Q: What surface of the target does this nanobody cover?

A: A mostly helical patch of the regulatory protein MgsR, where methionine and leucine side chains lie among acidic and polar ones. Every structure and change in binding here comes from computation, not measurement.

Q: The target sequence is: MSYIFLQYPKCSTCKKAQNWLNWNKVSYESRHIVDETPSIDELTTWIEKSGLPVEKFFNSNGIVYKNMGLKDKLPEMSKEEKIDLLSTNGMLIKRPIFVSDNLVLIGFKEADWKKILEL

The starting binder, numbered sequentially rather than by an antibody scheme, is: QVQLQESGGGLVQAGGSLRLSCAASAAISSINAMGWYRQAPGKERAAAAAAVGKYSFLAADSVKGRFTISRDNAKNTVYLQMNSLKPEDTAVYYCAAGIRTGGGLAYWGQGTQVTVSS

Backbone model:
Amino acid sequence: MSYIFLQYPKCSTCKKAQNWLNWNKVSYESRHIVDETPSIDELTTWIEKSGLPVEKFFNSNGIVYKNMGLKDKLPEMSKEEKIDLLSTNGMLIKRPIFVSDNLVLIGFKEADWKKILEL
Amino acid sequence: QVQLQESGGGLVQAGGSLRLSCAASAAISSINAMGWYRQAPGKERAAAAAAVGKYSFLAADSVKGRFTISRDNAKNTVYLQMNSLKPEDTAVYYCAAGIRTGGGLAYWGQGTQVTVSS
Repeated sequence: MSYIFLQYPKCSTCKKAQNWLNWNKVSYESRHIVDETPSIDELTTWIEKSGLPVEKFFNSNGIVYKNMGLKDKLPEMSKEEKIDLLSTNGMLIKRPIFVSDNLVLIGFKEADWKKILEL
Repeated sequence: QVQLQESGGGLVQAGGSLRLSCAASAAISSINAMGWYRQAPGKERAAAAAAVGKYSFLAADSVKGRFTISRDNAKNTVYLQMNSLKPEDTAVYYCAAGIRTGGGLAYWGQGTQVTVSS
């Protein structure tokens, strides 16, 4: 089972998640969400697997989200257009993301991660 | 396959304007996402502008009111109009495109240098 941990180095939530994963001895490959921004195909797959609305994948507290005026603009856009937009800028994407072939975790919530990883 | 070629970079005085062009080998209307990115010396590459469907976005407050992304479907070309240029806009500018079946921004241009002198 190969896990990928998508994170942004300056994000305090990402740092918490990484420390928690390491403390629990979970093996993963780290991926920089900006330098290696998820593709349209990756995002489509992860959003489908997650069962979450696409809006949950947006970093709504982030400066890029605010600069683009997305609070007012996203309701006008289709699901496909939202996914396309996420792929253009990794700073738009909610982080951390923890993924494998059979799971997608978005945003660090320790109780959820503990339950799904059976820790 | 989509091939992208940037042009229009160069040296310009502060306050001046440049128009960057990104010519695509496929019809622009069939490309799902387009973006302009820039990388200043010693900095990470950052998004400057994005076009998705009929929507255009500017990623940074520092370029609002100065930069405009547009396209000409007849010429298969995307433009970045840059007005009121500042020395901090000095960077290599890249065009990139995403197609739903091609993974991410799978198609990148070679980059064009923009240098803004004070």

Take A33K/A59I. The binder's Ala33 in CDR1 rests against target Asp84, and its Ala59 in CDR2 makes a backbone hydrogen bond to target Asn67. Is this candidate predicted to bind less effectively?

A: Yes, much less. Lys33 reaches target Ser87 and Thr88, and Ile59 adds Met68, but binder Ala50, Val52 and Arg100 each lose a contact. Larger side chains may disturb the fit, though neither substitution can be blamed alone.

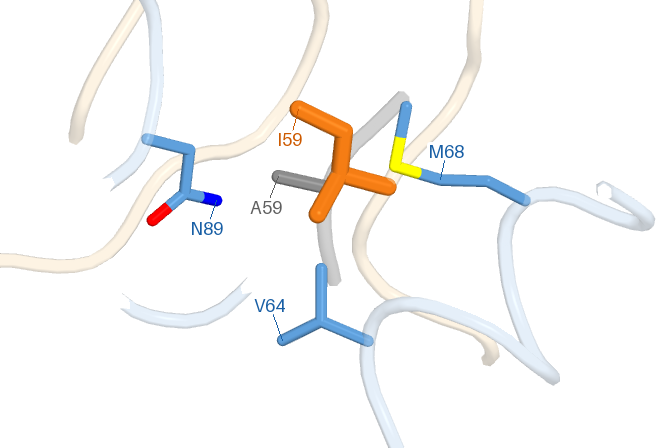
A59I beside target Val64, Met68 and Asn89, with the old side chain gray, the new one orange and target residues blue. Only one of the repeated predictions is pictured each time, with dashes for its possible hydrogen bonds; some don't hold up in repeat predictions, and the text doesn't count them.

Q: In G53D/G104T, CDR2's Gly53 grazes target Glu81, and CDR3's Gly104 grazes target Ser39 and Ile40. Is the predicted effect beneficial, detrimental or neutral?

A: Strongly detrimental. No reliable binding arrangement emerges. Aspartate might repel Glu81, or either position might need glycine's small size and flexibility.

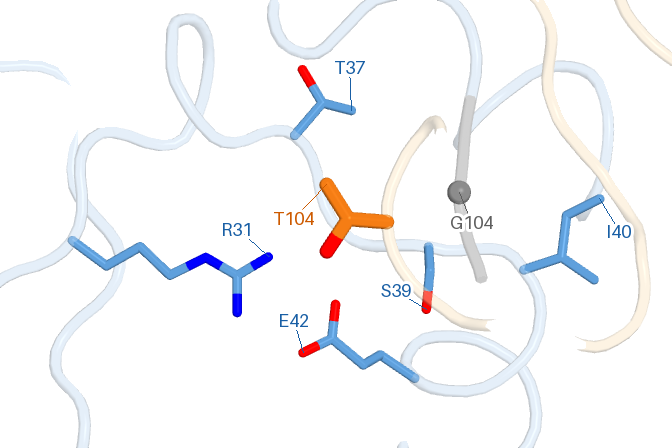
G104T near target Thr37, Ser39 and Ile40.

Q: The binder's Phe57, in CDR2, nestles among target Met68, Leu70, Lys73, Met77 and Leu85. Would F57M be expected to beat the running best?

A: Probably not; it falls far short. Met57 loses target Leu70 and Met77, and binder Tyr55 loses Lys73, although Ser56 gains a backbone hydrogen bond there. A flexible chain seems to fill this hydrophobic pocket less well than a ring.

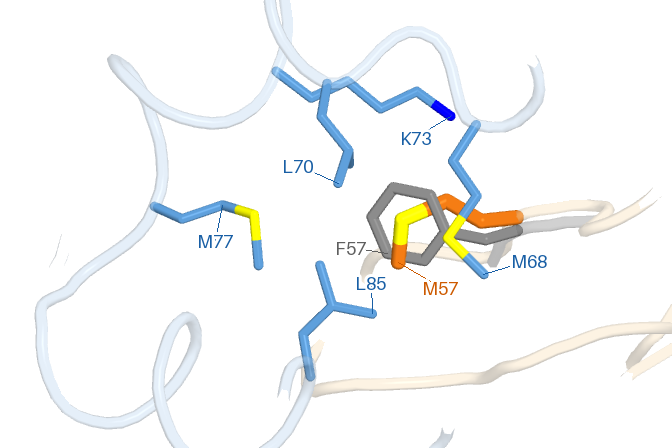
F57M among target Met68, Leu70, Lys73, Met77 and Leu85.

Q: Ile99 in CDR3 only brushes target Ile40. Would I99V tighten or loosen the modelled grip?

A: Neither, likely. Valine brushes Ile40 too, so the missing methyl group apparently matters little. The running best stands.

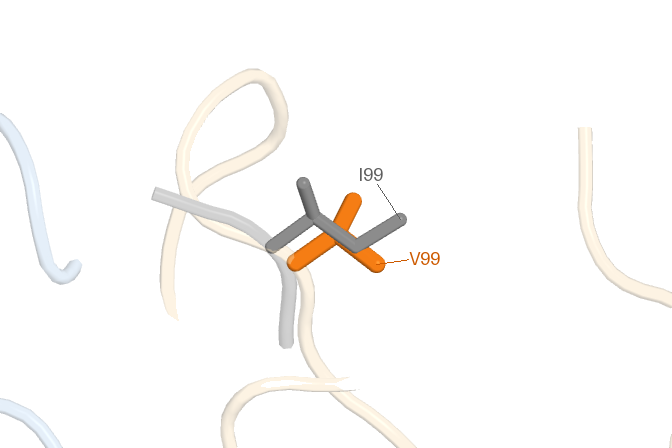
I99V, with no target residue close enough to draw.

Q: F57V replaces the binder's ring in the pocket around target Met68 and Leu85. Is it predicted to lose grip?

A: Yes, severely, and the complex cannot be modelled with confidence. Valine is hydrophobic but probably too short to span the pocket.

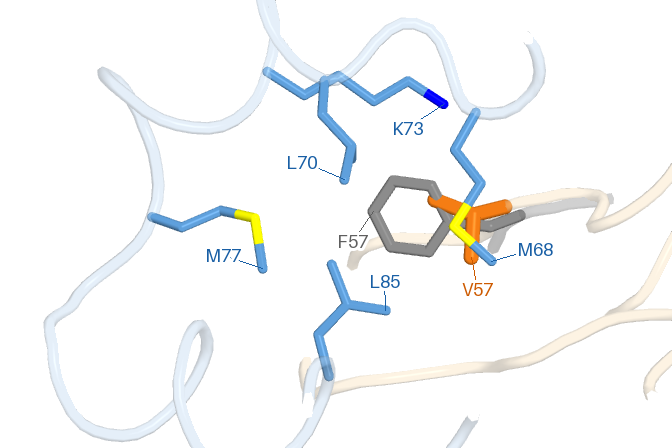
F57V with target Met68, Leu70, Lys73, Met77 and Leu85.

Q: Say we engineer T101G into CDR3, where Thr101 has slight contact with target Asp41. Gain, loss or no real change in predicted binding?

A: Gain, and this becomes the running best. Gly101 hydrogen-bonds to Asp41 through its backbone. Removing the side chain may let the loop turn toward that acid.

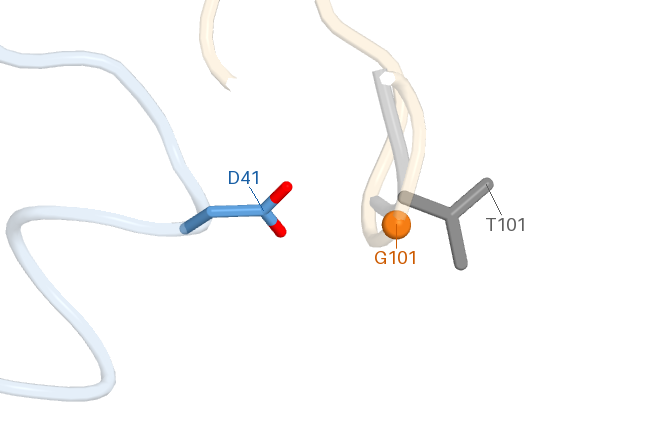
T101G beside target Asp41.

Q: Does F57Y, adding a hydroxyl to the binder's ring in the pocket by target Leu70 and Lys73, make predicted binding less effective?

A: Yes, by a wide margin. Tyr57 keeps the hydrophobic partners, but both it and binder Tyr55 lose target Lys73. The pocket may lack room or a partner for the hydroxyl.

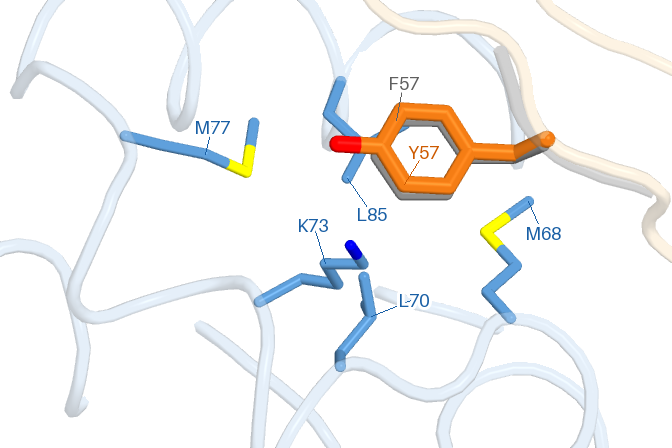
F57Y among target Met68, Leu70, Lys73, Met77 and Leu85.

Q: Now F57M with Gly101 present, the binder's Phe57 still filling that pocket. Which label does the prediction give: beneficial, detrimental or neutral?

A: Detrimental. Methionine again misses target Leu70 and Met77, and Lys73 again trades binder Tyr55 for Ser56. Binder Asn32 also loses target Ile40. Incomplete filling remains the likely cause.

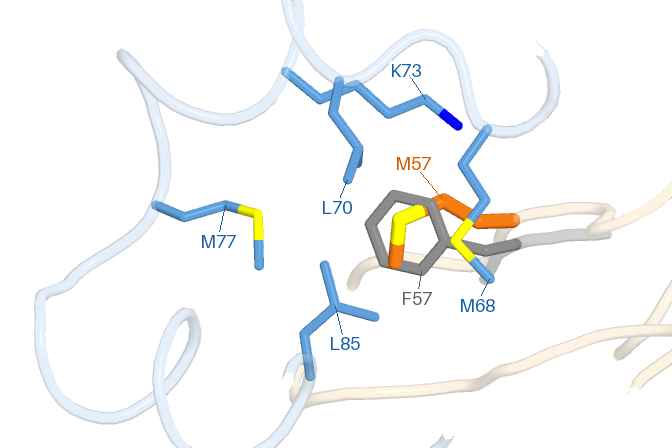
F57M with target Met68, Leu70, Lys73, Met77 and Leu85.

Q: CDR2's Tyr55 lies against target Lys73, Glu76, Met77 and Glu81, and hydrogen-bonds to the Glu76 backbone. Would Y55T be expected to beat the running best?

A: Probably not; it falls short. The binder shifts, with Thr55 and Ser56 bonding to target Glu81 and Asn32 to target Ser87. Meanwhile binder Ala33 leaves Asp84, and Tyr37 and Ala50 leave Thr88. The broad ring probably helps hold the binder in place.

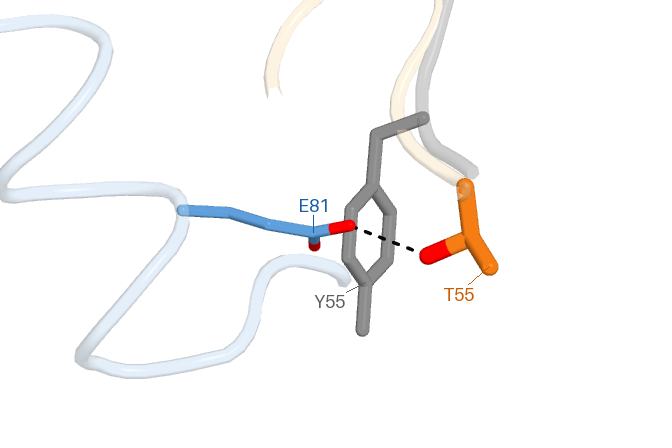
Y55T near target Glu81, with the old binder laid onto the new pose.

Q: Ala106 in CDR3 has no consistent contact with the target. Would A106R tighten or loosen the predicted grip?

A: Tighten it, so Arg106 joins Gly101 in the running best. It reaches target Thr37, while binder Gly103 gains a backbone hydrogen bond to target Asp41. The longer side chain plausibly bridges a gap that alanine cannot.

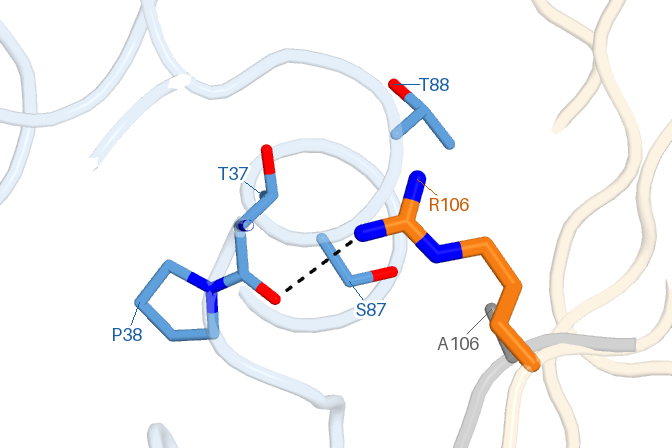
A106R near target Thr37, Pro38, Ser87 and Thr88.

Q: Consider A59I alone, where the binder's backbone bonds to target Asn67. Would the model lose grip?

A: Yes, it loosens. That bond disappears, Ile59 only skims target Met68, and binder Gly103 loses Asp41. The branched side chain may hold the backbone away from the target.

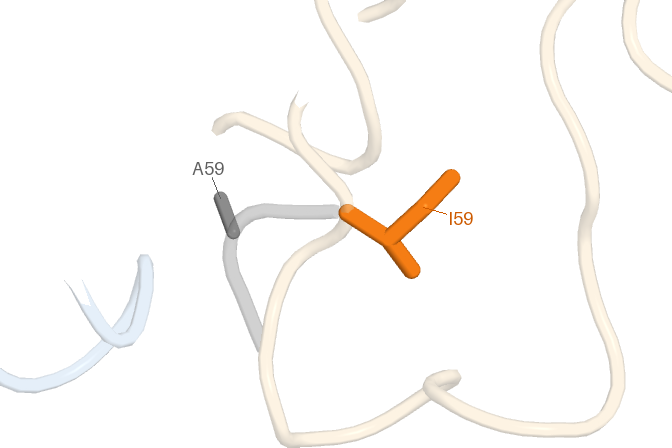
A59I, with the old binder laid onto the new pose and no target residue close enough to draw.

Q: Say F57S replaces the binder's ring in the pocket around target Met68 and Leu85. Predicted gain, loss or no real change?

A: A large loss. Ser57 makes no lasting contact, binder Tyr55 loses target Lys73, and Ala59 loses Asn67. A small polar residue presumably leaves the pocket empty and its neighbors unsupported.

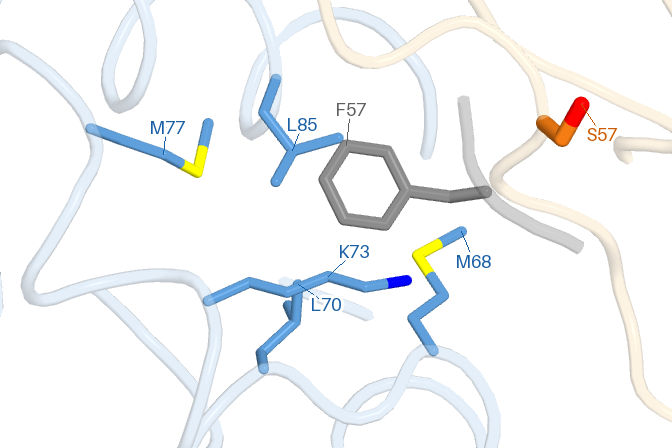
F57S with target Met68, Leu70, Lys73, Met77 and Leu85.

Q: F57Q/R100V changes that pocket residue and CDR3's Arg100, which touches target Ile40, bonds to the Glu80 backbone and forms salt bridges with Glu80 and Asp84. Is predicted binding less effective?

A: Yes, far less, with no dependable placement of the binder. Glutamine is polar for that pocket and valine cannot pair with acids, but their shares cannot be separated.

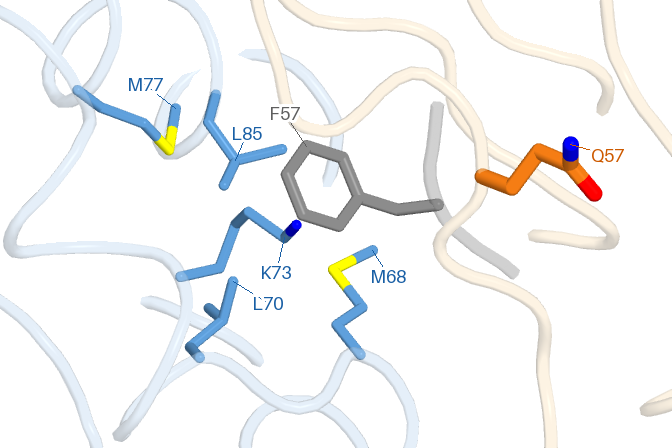
F57Q, with the variant laid onto the earlier design's pose, among target Met68, Leu70, Lys73, Met77 and Leu85.

Q: In M34W/L58I, CDR1's Met34 has no stable target contact, and CDR2's Leu58 skims target Asn67 and Met68. Is the prediction beneficial, detrimental or neutral?

A: Beneficial, and both enter the running best. Trp34 grazes target Thr88, Ile58 keeps the same light contacts, and binder Val52 loses target Glu81. These contacts do not explain the gain, and neither substitution is tested alone.

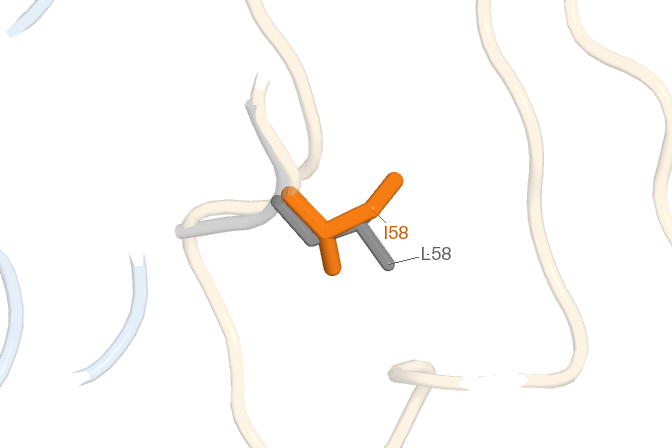
L58I, with no target residue close enough to draw.

Q: Y55L/F57Y changes the binder's ring against target Glu76 and Met77 and its ring in the adjoining pocket. Would it be expected to beat the running best?

A: Probably not; it falls well short. Leu55 merely brushes target Met77, and Tyr57 keeps only Met68 and Leu85, though binder Val52 regains Glu81. Both aromatic footprints shrink, which probably accounts for the loss.

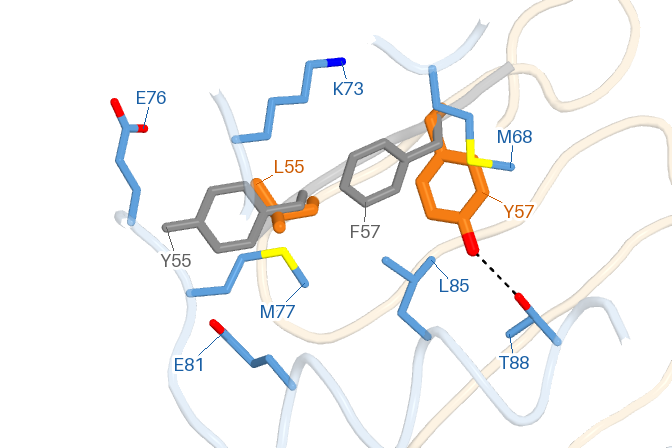
Y55L/F57Y near target Met68, Lys73, Glu76, Met77, Glu81 and Leu85.

Q: The binder's Arg106 now bonds to the backbone of target Ser87 and rests against Thr88. Would R106H tighten or loosen the computed grip?

A: Neither, likely, so arginine stays. His106 keeps the Ser87 bond and touches target Thr37, suggesting that reach and hydrogen bonding matter more here than a full positive charge.

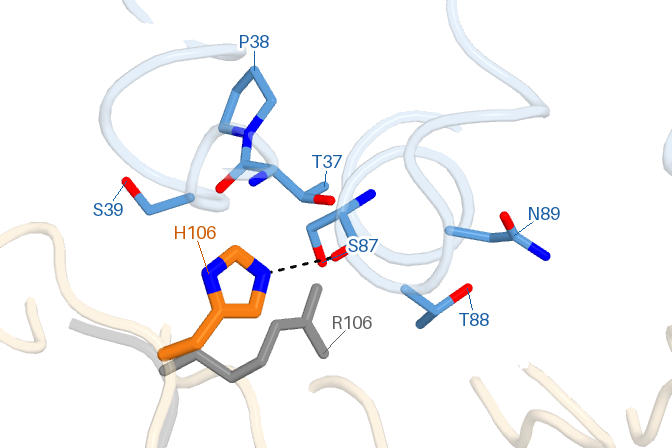
R106H near target Thr37, Ser87 and Thr88.

Q: Which design is best overall?

A: The one carrying M34W/L58I/T101G/A106R. It is predicted to bind far better than the start, with a confidently modelled interface. Its sequence is: QVQLQESGGGLVQAGGSLRLSCAASAAISSINAWGWYRQAPGKERAAAAAAVGKYSFIAADSVKGRFTISRDNAKNTVYLQMNSLKPEDTAVYYCAAGIRGGGGLRYWGQGTQVTVSS

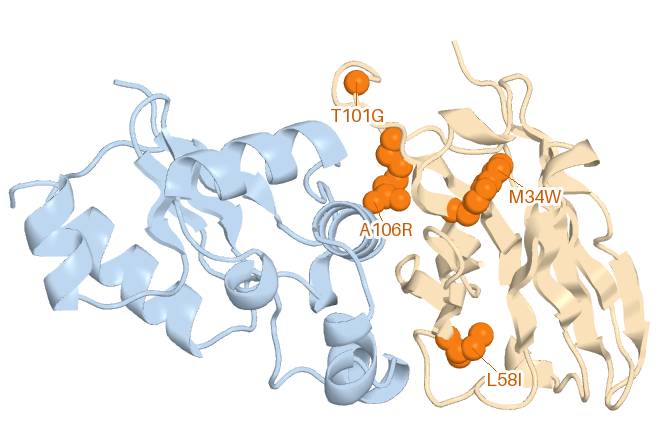
The final complex, with the target pale blue, the binder pale orange and side chains that differ from the start as orange spheres.

Q: What does this target want from a binder?

A: The predictions favor phenylalanine at binder position 57, filling the pocket of target Met68, Leu70, Lys73, Met77 and Leu85, with Tyr55 alongside against Glu76 and Glu81. In CDR3 they favor glycine at 101, offering its backbone to target Asp41, and arginine or histidine at 106, reaching Ser87. Position 99 accepts isoleucine or valine, and Trp34 and Ile58 are supported only as a pair.

The best model also keeps binder Arg100 paired with target Glu80 and Asp84, Ala33 and Val52 against Asp84, and framework Tyr37 and CDR2's Ala50 at Thr88, though their individual worth is untested.

The predictions disfavor smaller, flexible or more polar residues at 57, even tyrosine, as well as threonine at 55 and the bulk of isoleucine at 59. Replacing the glycines at 53 and 104 together also looks risky.